# Designing an antibody against a TIGR01244 family phosphatase

The target is a TIGR01244 family phosphatase from Oceanospirillales, and the binder is an antibody Fv with one heavy-chain and one light-chain variable domain. Residues are numbered sequentially along each chain.

Target sequence: MKYQALSPRYAVAPQIEPQDVTTIKSDGFSIVICNRPDGEVDGQPSADSIRAACEEAGLTFEFCPMTGPNADPADVARLRELLQGESKIFAYCRTGNRSSVFYQLAQE

Starting antibody: VH: QVQLVQSGAEVKKPGASVKVSCKASGYTNTFFLIQWVRQAPGQGLEWMGEISYPFGDTEYTENFKDRVTMTRDTSTSTVYMELSSLRSEDTAVYYCARATETLDGGRYFGVWGQGTLVTVSS VL: DIQMTQSPSSLSASVGDRVTITCGASENIRSYLNWYQQKPGKAPKLLIYGASNLADGVPSRFSGSGSGTDFTLTISSLQPEDFATYYCQNGWGGTLTFGQGTKVEIK

Every structure and every outcome described here is a computed prediction, and none has been tested in the laboratory.

## Loop residues beside the contact surface

The first mutant combines three mutations: N29S in CDR-H1 and T100I in CDR-H3 of the heavy-chain, and Y32H in CDR-L1 of the light-chain. In the starting antibody, which serves as the first template, none of the three original residues holds a steady contact with the target.

This mutant is a better predicted binder than the template, so all three mutations are carried forward. The new Ser29, Ile100 and light-chain His32 still make no steady contact, and heavy-chain Leu33 even loses its packing against target Thr95. The contacts therefore don't explain the gain, and it can't be assigned to any one of the three.

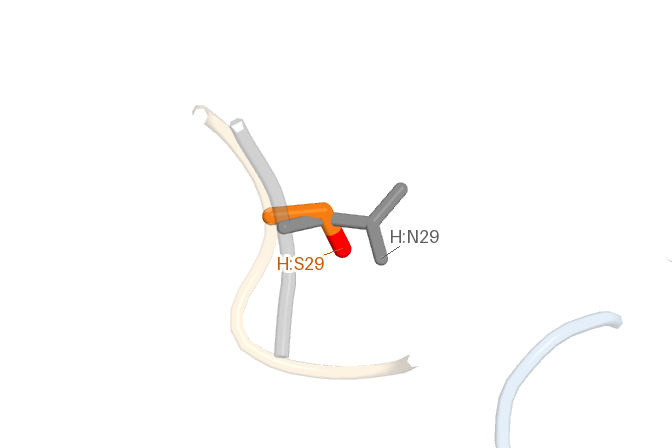
Close-up of heavy-chain N29S, with the old side chain in gray and the new one in orange; no target residue (these would be blue) is close enough to be drawn. In every panel, a dashed line is a polar contact in that particular model; some don't hold up in repeat predictions, and the text doesn't count them.

## Charged residues in CDR-H2 and CDR-H3

The next mutant carries D57N in CDR-H2 with D104K and R107N in CDR-H3, all in the heavy-chain. In the template, Asp57 forms a salt bridge with target Lys2, and Asp104 packs against target Thr67 and Gly68. Arg107 lies against target Arg94 despite their like charges.

The mutant is expected to be a much weaker binder, and the template stays as it was. The model finds no reliable placement for the altered antibody, so its new contacts can't be read. Together the mutations make the binder more positive near a surface that already presents Lys2 and Arg94, which may contribute to the loss, though the three can't be separated.

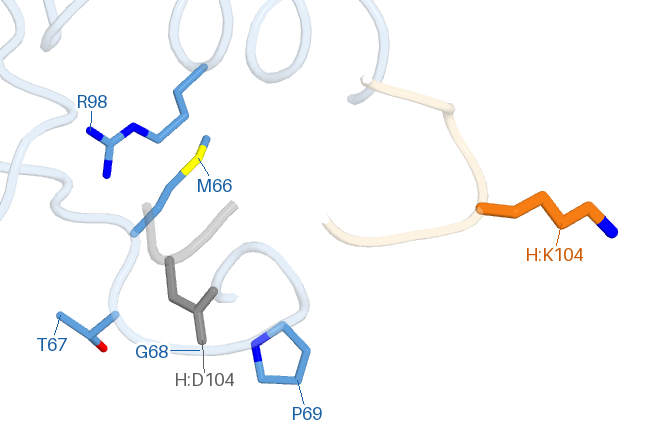
Close-up of heavy-chain D104K, with the mutant laid onto the template's pose and target residues Met66, Thr67, Gly68, Pro69 and Arg98 drawn.

D57T then changes heavy-chain position 57 alone, replacing the acid that pairs with target Lys2 by a small, neutral, polar residue.

Predicted binding is about the same as the template's, and the mutation is not kept. Thr57 has only a slight contact with target Pro14. Heavy-chain Leu33 regains its packing on target Thr95, while Phe55 loses both its backbone hydrogen bond to Lys2 and its packing on Thr95. The likely inference is that the salt bridge from position 57 adds little overall, since removing it costs so little.

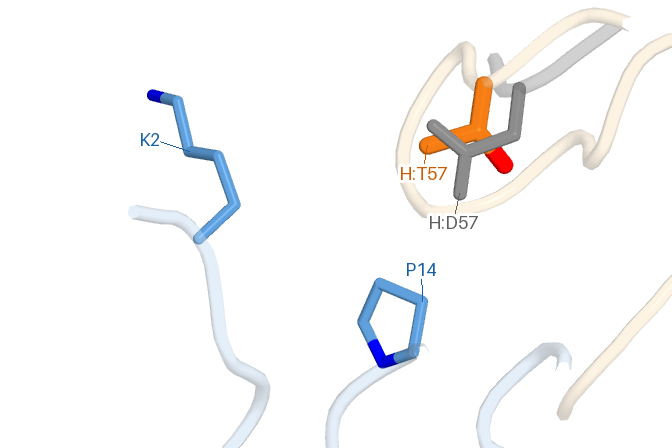
Close-up of heavy-chain D57T, with target residues Lys2 and Pro14 drawn.

## The aromatic and hydrophobic contacts

Another heavy-chain mutant joins S52N and F55N in CDR-H2 with D104R in CDR-H3. In the template, Ser52 only grazes target Thr95. Phe55 is far more involved: its side chain packs across target Lys2, Tyr3, Gln4, Ala13, Pro14 and Thr95, and its backbone hydrogen-bonds to Lys2. Asp104 packs on Thr67 and Gly68.

Binding is predicted to diminish sharply, and the template is retained. No dependable arrangement emerges for the mutant. Swapping a large aromatic ring for the small, polar side chain of Asn probably sacrifices much of the packing at position 55, but the reversed charge at 104 may matter as well.

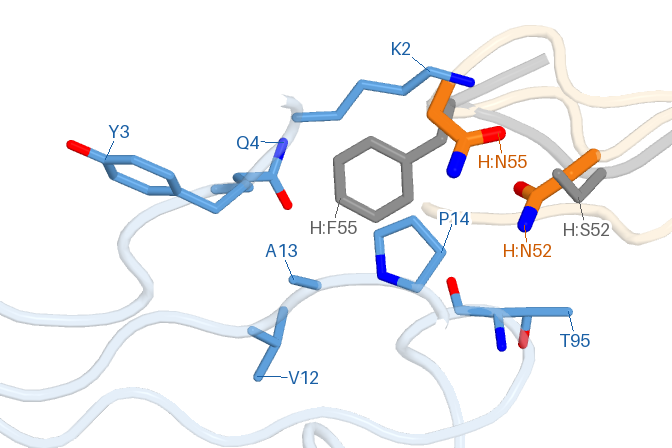
Close-up of heavy-chain S52N and F55N, with the mutant laid onto the template's pose and target residues Lys2, Tyr3, Gln4, Val12, Ala13, Pro14 and Thr95 drawn.

F31L in CDR-H1 and L103P in CDR-H3 of the heavy-chain are next tried together with light-chain H32Y, which restores the starting residue in CDR-L1. Phe31 packs on target Val12, Gly96, Asn97 and Ser100, and Leu103 packs on Met66, Pro69, Asn70 and Val101. Light-chain His32 has no steady target contact.

The result is a far poorer predicted binder, so the template is unchanged. Again the model can't place the mutant reliably. Two hydrophobic contact residues change at once, and Pro is more rigid than Leu, so disruption of CDR-H3 is one possible cause; this mutant can't tell it apart from the change at 31.

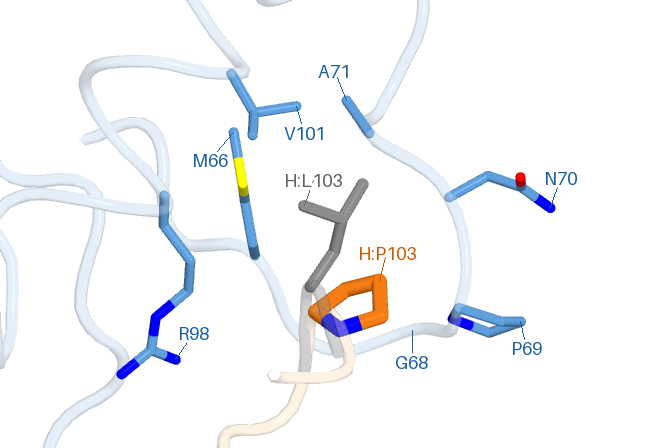
Close-up of heavy-chain L103P, with the mutant laid onto the template's pose and target residues Met66, Gly68, Pro69, Asn70, Ala71, Arg98 and Val101 drawn.

## The far end of CDR-H3

G110D is a single mutation late in heavy-chain CDR-H3, where Gly110 has no steady contact with the target.

The mutant is predicted to bind about as well as the template, which remains in place. Asp110 makes no steady contact either, although light-chain Trp92 now packs on target Glu40. A position away from the target would be expected to have little direct effect, and that fits here.

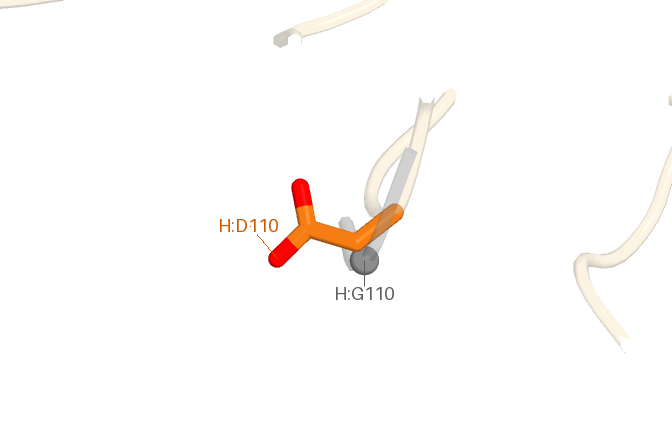
Close-up of heavy-chain G110D; no target residue is close enough to be drawn.

## Phe31 and Phe55

One heavy-chain mutant combines F55T and D57A in CDR-H2 with D104T in CDR-H3. The template residues are the broadly packed Phe55, Asp57 with its salt bridge to target Lys2, and Asp104 against target Thr67 and Gly68.

It is expected to be a far weaker binder, and the template stands. This time the new contacts are visible. The side chain of Thr55 hydrogen-bonds to the backbone of target Thr95, Ala57 packs on Pro14, and Thr104 keeps the packing on Thr67 and Gly68. Leu33 also packs on Thr95. The likeliest weakness is at 55, where one hydrogen bond replaces the wide hydrophobic contact of an aromatic ring, but the lost charge at 104 can't be excluded.

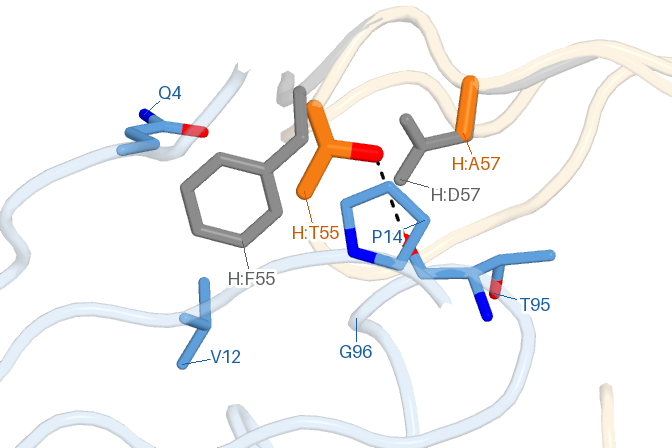
Close-up of heavy-chain F55T and D57A, with the template antibody laid onto the mutant's pose and target residues Gln4, Val12, Pro14, Thr95 and Gly96 drawn.

F31L is also tested alone. It removes the CDR-H1 ring that packs on target Val12, Gly96, Asn97 and Ser100, and puts a smaller aliphatic side chain in its place.

This single mutation is predicted to diminish binding greatly, and it is not adopted. Leu31 has no steady contact with the target. The disturbance reaches heavy-chain Phe55, which loses its backbone hydrogen bond to Lys2 and its packing on Ala13 and Thr95, while Glu101 gains packing on Thr95. Leu is hydrophobic too, so the missing size and aromatic surface are the probable reason.

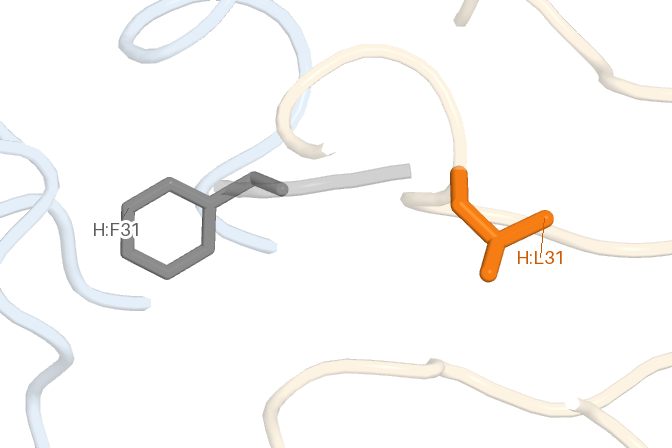
Close-up of heavy-chain F31L, with the template antibody laid onto the mutant's pose; no target residue is close enough to be drawn.

F31Y, F55E and L103F then alter three heavy-chain contact residues together. In the template, Phe31 and Phe55 make the contacts already described, and Leu103 packs on target Met66, Pro69, Asn70 and Val101.

The mutant is a much poorer predicted binder, leaving the template as before. Its binding arrangement is too uncertain to interpret. Glu55 would put a charge where a hydrophobic ring had packed, a likely handicap, but the changes at 31 and 103 could also contribute.

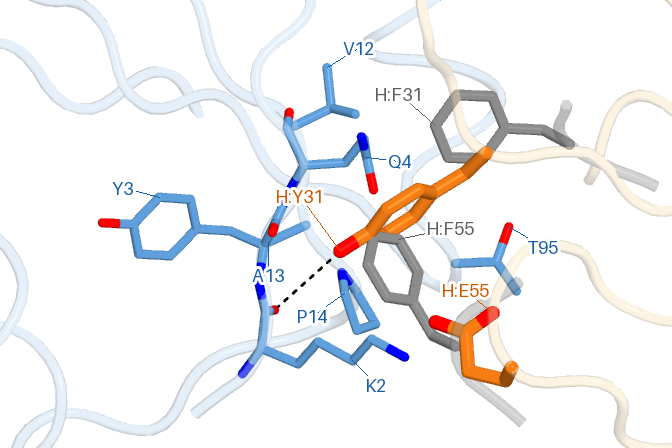
Close-up of heavy-chain F31Y and F55E, with target residues Lys2, Tyr3, Gln4, Val12, Ala13, Pro14 and Thr95 drawn.

## The tip of CDR-H2 and the light-chain edge

P54L sits next to Phe55 in heavy-chain CDR-H2. The template's Pro54 makes only a marginal contact with target Gln4.

Binding is predicted to improve, and Leu54 becomes part of the template. It packs on Gln4, while Leu33 gains packing on Thr95 and light-chain Trp92 on Glu40. Phe55 gives up its contact with Thr95. Leu's larger, more flexible hydrophobic side chain probably helps it reach Gln4.

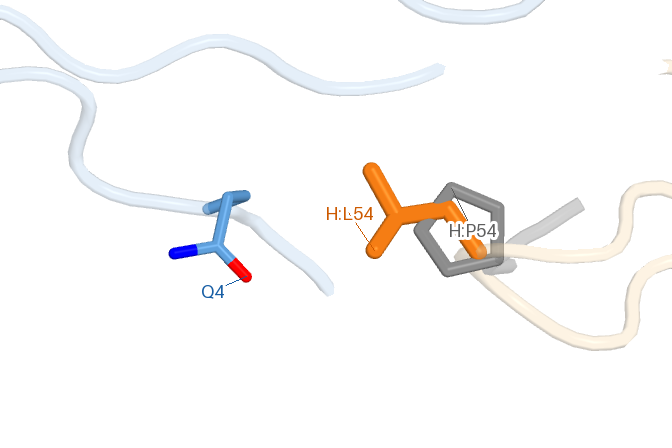
Close-up of heavy-chain P54L, with target residue Gln4 drawn.

On this new template, heavy-chain D57T and G110D are combined with light-chain W92F in CDR-L3. Asp57 is again paired with target Lys2, Gly110 has no steady contact, and light-chain Trp92 packs on target Glu40.

The mutant is expected to be a stronger binder, and all three mutations join the template. Thr57 only brushes Pro14, while Asp110 and light-chain Phe92 make no steady contact. Leu54 loses its packing on Gln4, but heavy-chain Glu59 gains a salt bridge with Arg94. That added pairing of opposite charges may help, although nothing here shows which mutation brings it about.

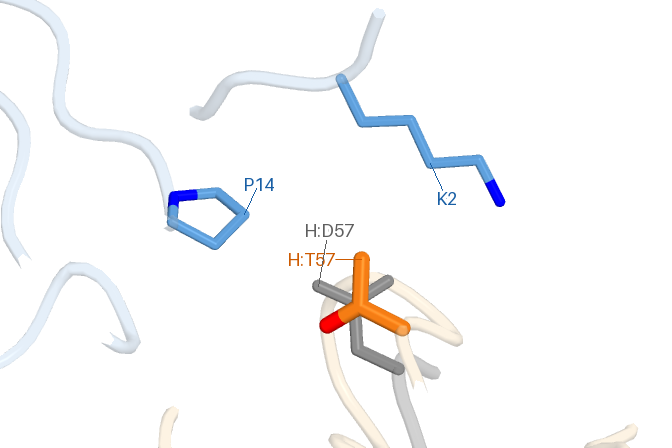
Close-up of heavy-chain D57T, with target residues Lys2 and Pro14 drawn.

## Acids around target Arg94

E50Q changes one heavy-chain residue in CDR-H2. Glu50 forms a salt bridge with target Arg94; Gln is similar in size but neutral.

The mutant is a far poorer predicted binder, and Glu50 stays in the template. Gln50 has no steady target contact. Heavy-chain Glu101 also loses its salt bridge with Arg94, and Arg107 its packing there. A backbone hydrogen bond from light-chain Gly93 to Arg94 and renewed packing of Leu54 on Gln4 don't compensate. With size nearly unchanged, the lost negative charge is the likely cause.

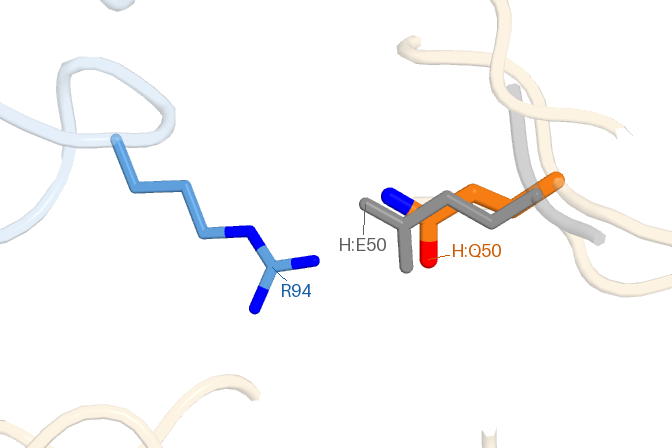
Close-up of heavy-chain E50Q, with target residue Arg94 drawn.

The following mutant pairs heavy-chain F31Y and E50D with light-chain G94P in CDR-L3. Phe31 has its usual packing on Val12, Gly96, Asn97 and Ser100, Glu50 its salt bridge with Arg94, and light-chain Gly94 a faint contact with target Glu40 and Val41.

Predicted binding falls heavily, and the template is kept. The antibody shifts on the target. Tyr31 packs on Asn97 and Val101, Asp50 retains the salt bridge with Arg94, and light-chain Pro94 only skims Val41. Elsewhere, Phe55 packs on Ala13, and Glu101 trades its packing on Thr95 for a salt bridge with Arg98. Tyr's added polarity may suit the site of Phe31 poorly, but the three mutations remain entangled.

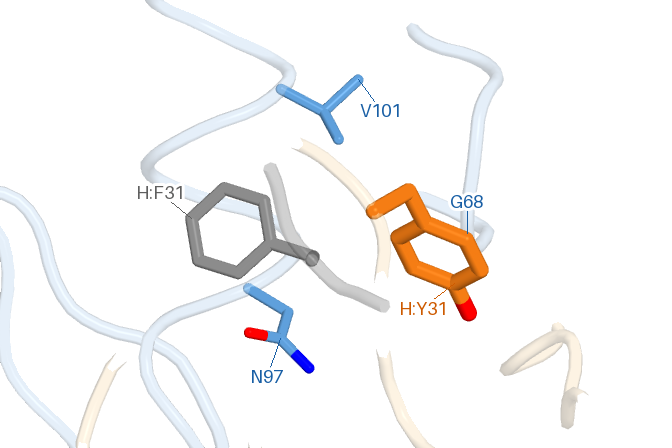
Close-up of heavy-chain F31Y, with the template antibody laid onto the mutant's pose and target residues Gly68, Asn97 and Val101 drawn.

## Phe55 and the start of the target chain

F55I isolates heavy-chain position 55. In the current template, Phe55 packs on target Lys2, Tyr3, Gln4 and Pro14, and its backbone hydrogen-bonds to Lys2.

The mutant is expected to be a much weaker binder, so Phe55 remains. No trustworthy placement is available to show what Ile55 would touch. Ile is hydrophobic but smaller and not aromatic, which suggests that greasiness alone isn't enough here.

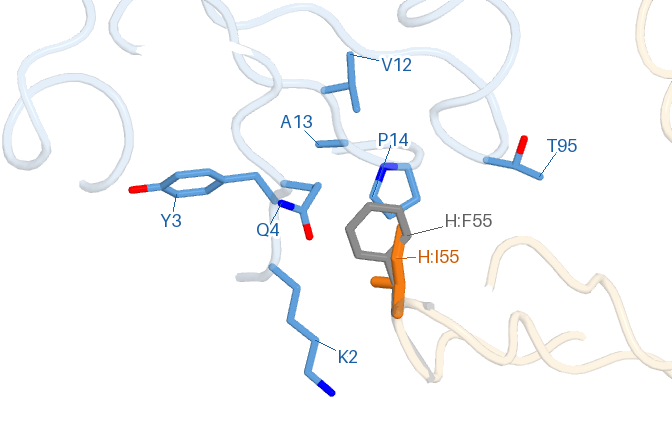
Close-up of heavy-chain F55I, with the mutant laid onto the template's pose and target residues Lys2, Tyr3, Gln4, Val12, Ala13, Pro14 and Thr95 drawn.

F55L puts another aliphatic residue at the same position, against the same template contacts.

It too is a poorer predicted binder, though the drop is less severe than with Ile, and the template doesn't change. Leu55 still packs on Tyr3, Gln4 and Pro14, and Leu54 packs on Gln4. Both the packing on Lys2 and the backbone hydrogen bond to it are gone. Leu probably fills only part of the role of the larger aromatic ring.

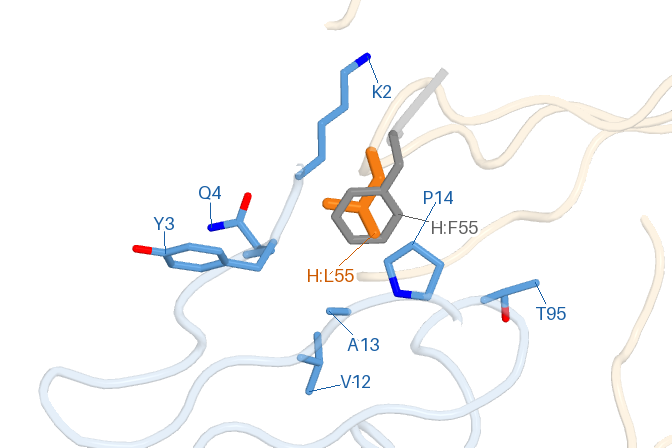
Close-up of heavy-chain F55L, with target residues Lys2, Tyr3, Gln4, Val12, Ala13, Pro14 and Thr95 drawn.

## The CDR-H3 contacts and their light-chain neighbors

L103A and R107K in heavy-chain CDR-H3 are grouped with light-chain G93S in CDR-L3. Leu103 packs on target Pro69 and Val101, Arg107 packs on Arg94 despite the like charge, and light-chain Gly93 lightly touches Glu40 and Val41.

Binding is predicted to diminish strongly, and none of the three is adopted. The mutant's position on the target is unresolved. Ala is much smaller than Leu, so lost hydrophobic packing at 103 is a plausible contributor, not an isolated cause.

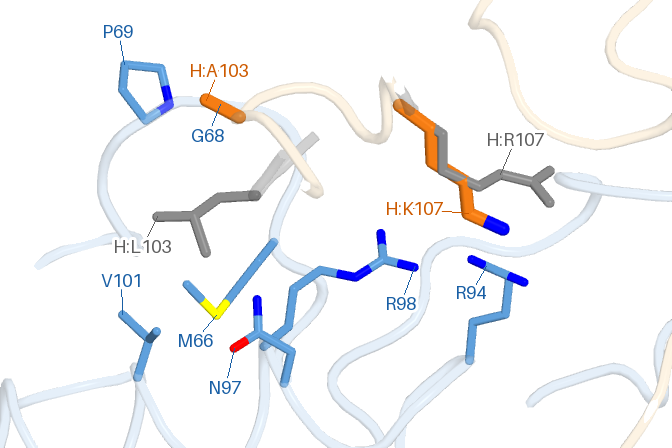
Close-up of heavy-chain L103A and R107K, with the mutant laid onto the template's pose and target residues Met66, Gly68, Pro69, Arg94, Asn97, Arg98 and Val101 drawn.

Heavy-chain T57I and E101D are combined with light-chain G94D. Thr57 scarcely contacts Pro14. Glu101 does more, with a salt bridge to Arg94 and both a hydrogen bond to and packing on Thr95. Light-chain Gly94 lies at the edge of Glu40 and Val41.

This mutant is a far poorer predicted binder, and the template is left intact. Its contacts can't be read with any confidence. Asp keeps the charge of Glu101 but is shorter, which may weaken that cluster; equally, Asp94 in the light-chain would bring negative charge near target Glu40.

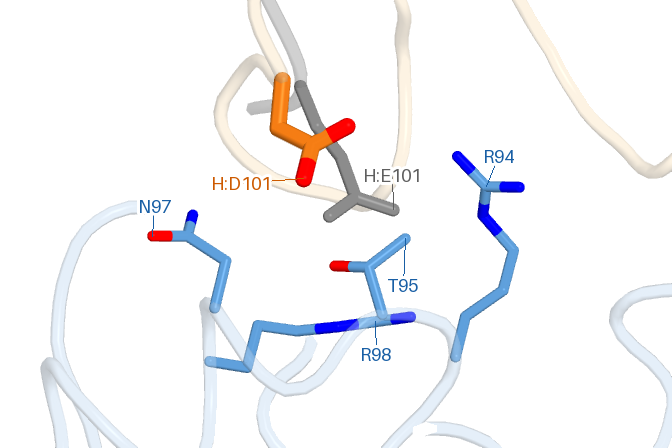
Close-up of heavy-chain E101D, with the mutant laid onto the template's pose and target residues Arg94, Thr95, Asn97 and Arg98 drawn.

## The best design and what this target wants

The best predicted design carries heavy-chain N29S, P54L, D57T, T100I and G110D, with light-chain Y32H and W92F. It is expected to be a far stronger binder than the starting antibody.

Best design: VH: QVQLVQSGAEVKKPGASVKVSCKASGYTSTFFLIQWVRQAPGQGLEWMGEISYLFGTTEYTENFKDRVTMTRDTSTSTVYMELSSLRSEDTAVYYCARAIETLDGGRYFDVWGQGTLVTVSS VL: DIQMTQSPSSLSASVGDRVTITCGASENIRSHLNWYQQKPGKAPKLLIYGASNLADGVPSRFSGSGSGTDFTLTISSLQPEDFATYYCQNGFGGTLTFGQGTKVEIK

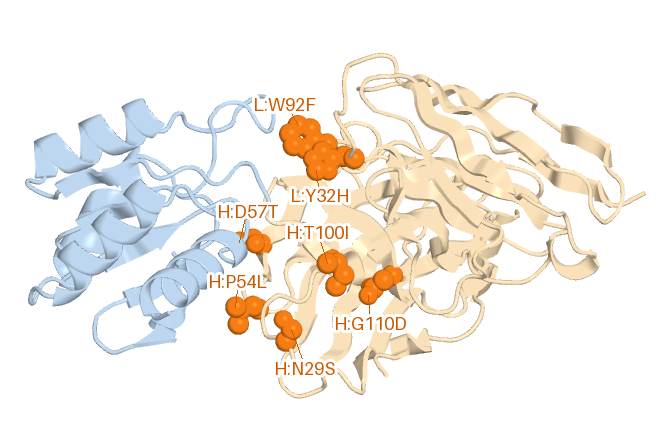
The whole final complex, with the target in pale blue, the binder in pale orange and the side chains that differ from the start as orange spheres.

The predictions favor a heavy-chain interface built on two aromatic anchors. Position 31 wants Phe against Val12, Gly96, Asn97 and Ser100: Leu alone is heavily penalized, and Tyr appears only in groups that fare badly. Position 55 wants Phe against Lys2, Tyr3, Gln4 and Pro14. Leu is a partial substitute and Ile a much worse one, while Asn, Thr and Glu all occur in unfavorable combinations.

Around target Arg94, the predictions favor acids. Glu50 has the clearest support, because neutral Gln is strongly disfavored by itself. Asp50 can keep the salt bridge, but its only mutant does poorly alongside other mutations. Glu101 and Glu59 also pair with Arg94 in the best design; keeping them is sensible, though neither has been tested alone.

In CDR-H3, Leu103 offers hydrophobic packing on Pro69 and Val101, and Asp104 sits against Thr67 and Gly68. Replacing Leu103 with Pro, Phe or Ala, or Asp104 with Lys, Arg or Thr, coincides with large losses, but always in company, so the advice to keep both is provisional. The same caution applies to Arg107.

There is more freedom at the margins. Leu is favored over Pro at 54, even though its contact with Gln4 comes and goes. Thr is tolerated at 57, and Asp at 110. The changes to avoid first are losing the ring at 31 or 55 and losing the negative charge at 50.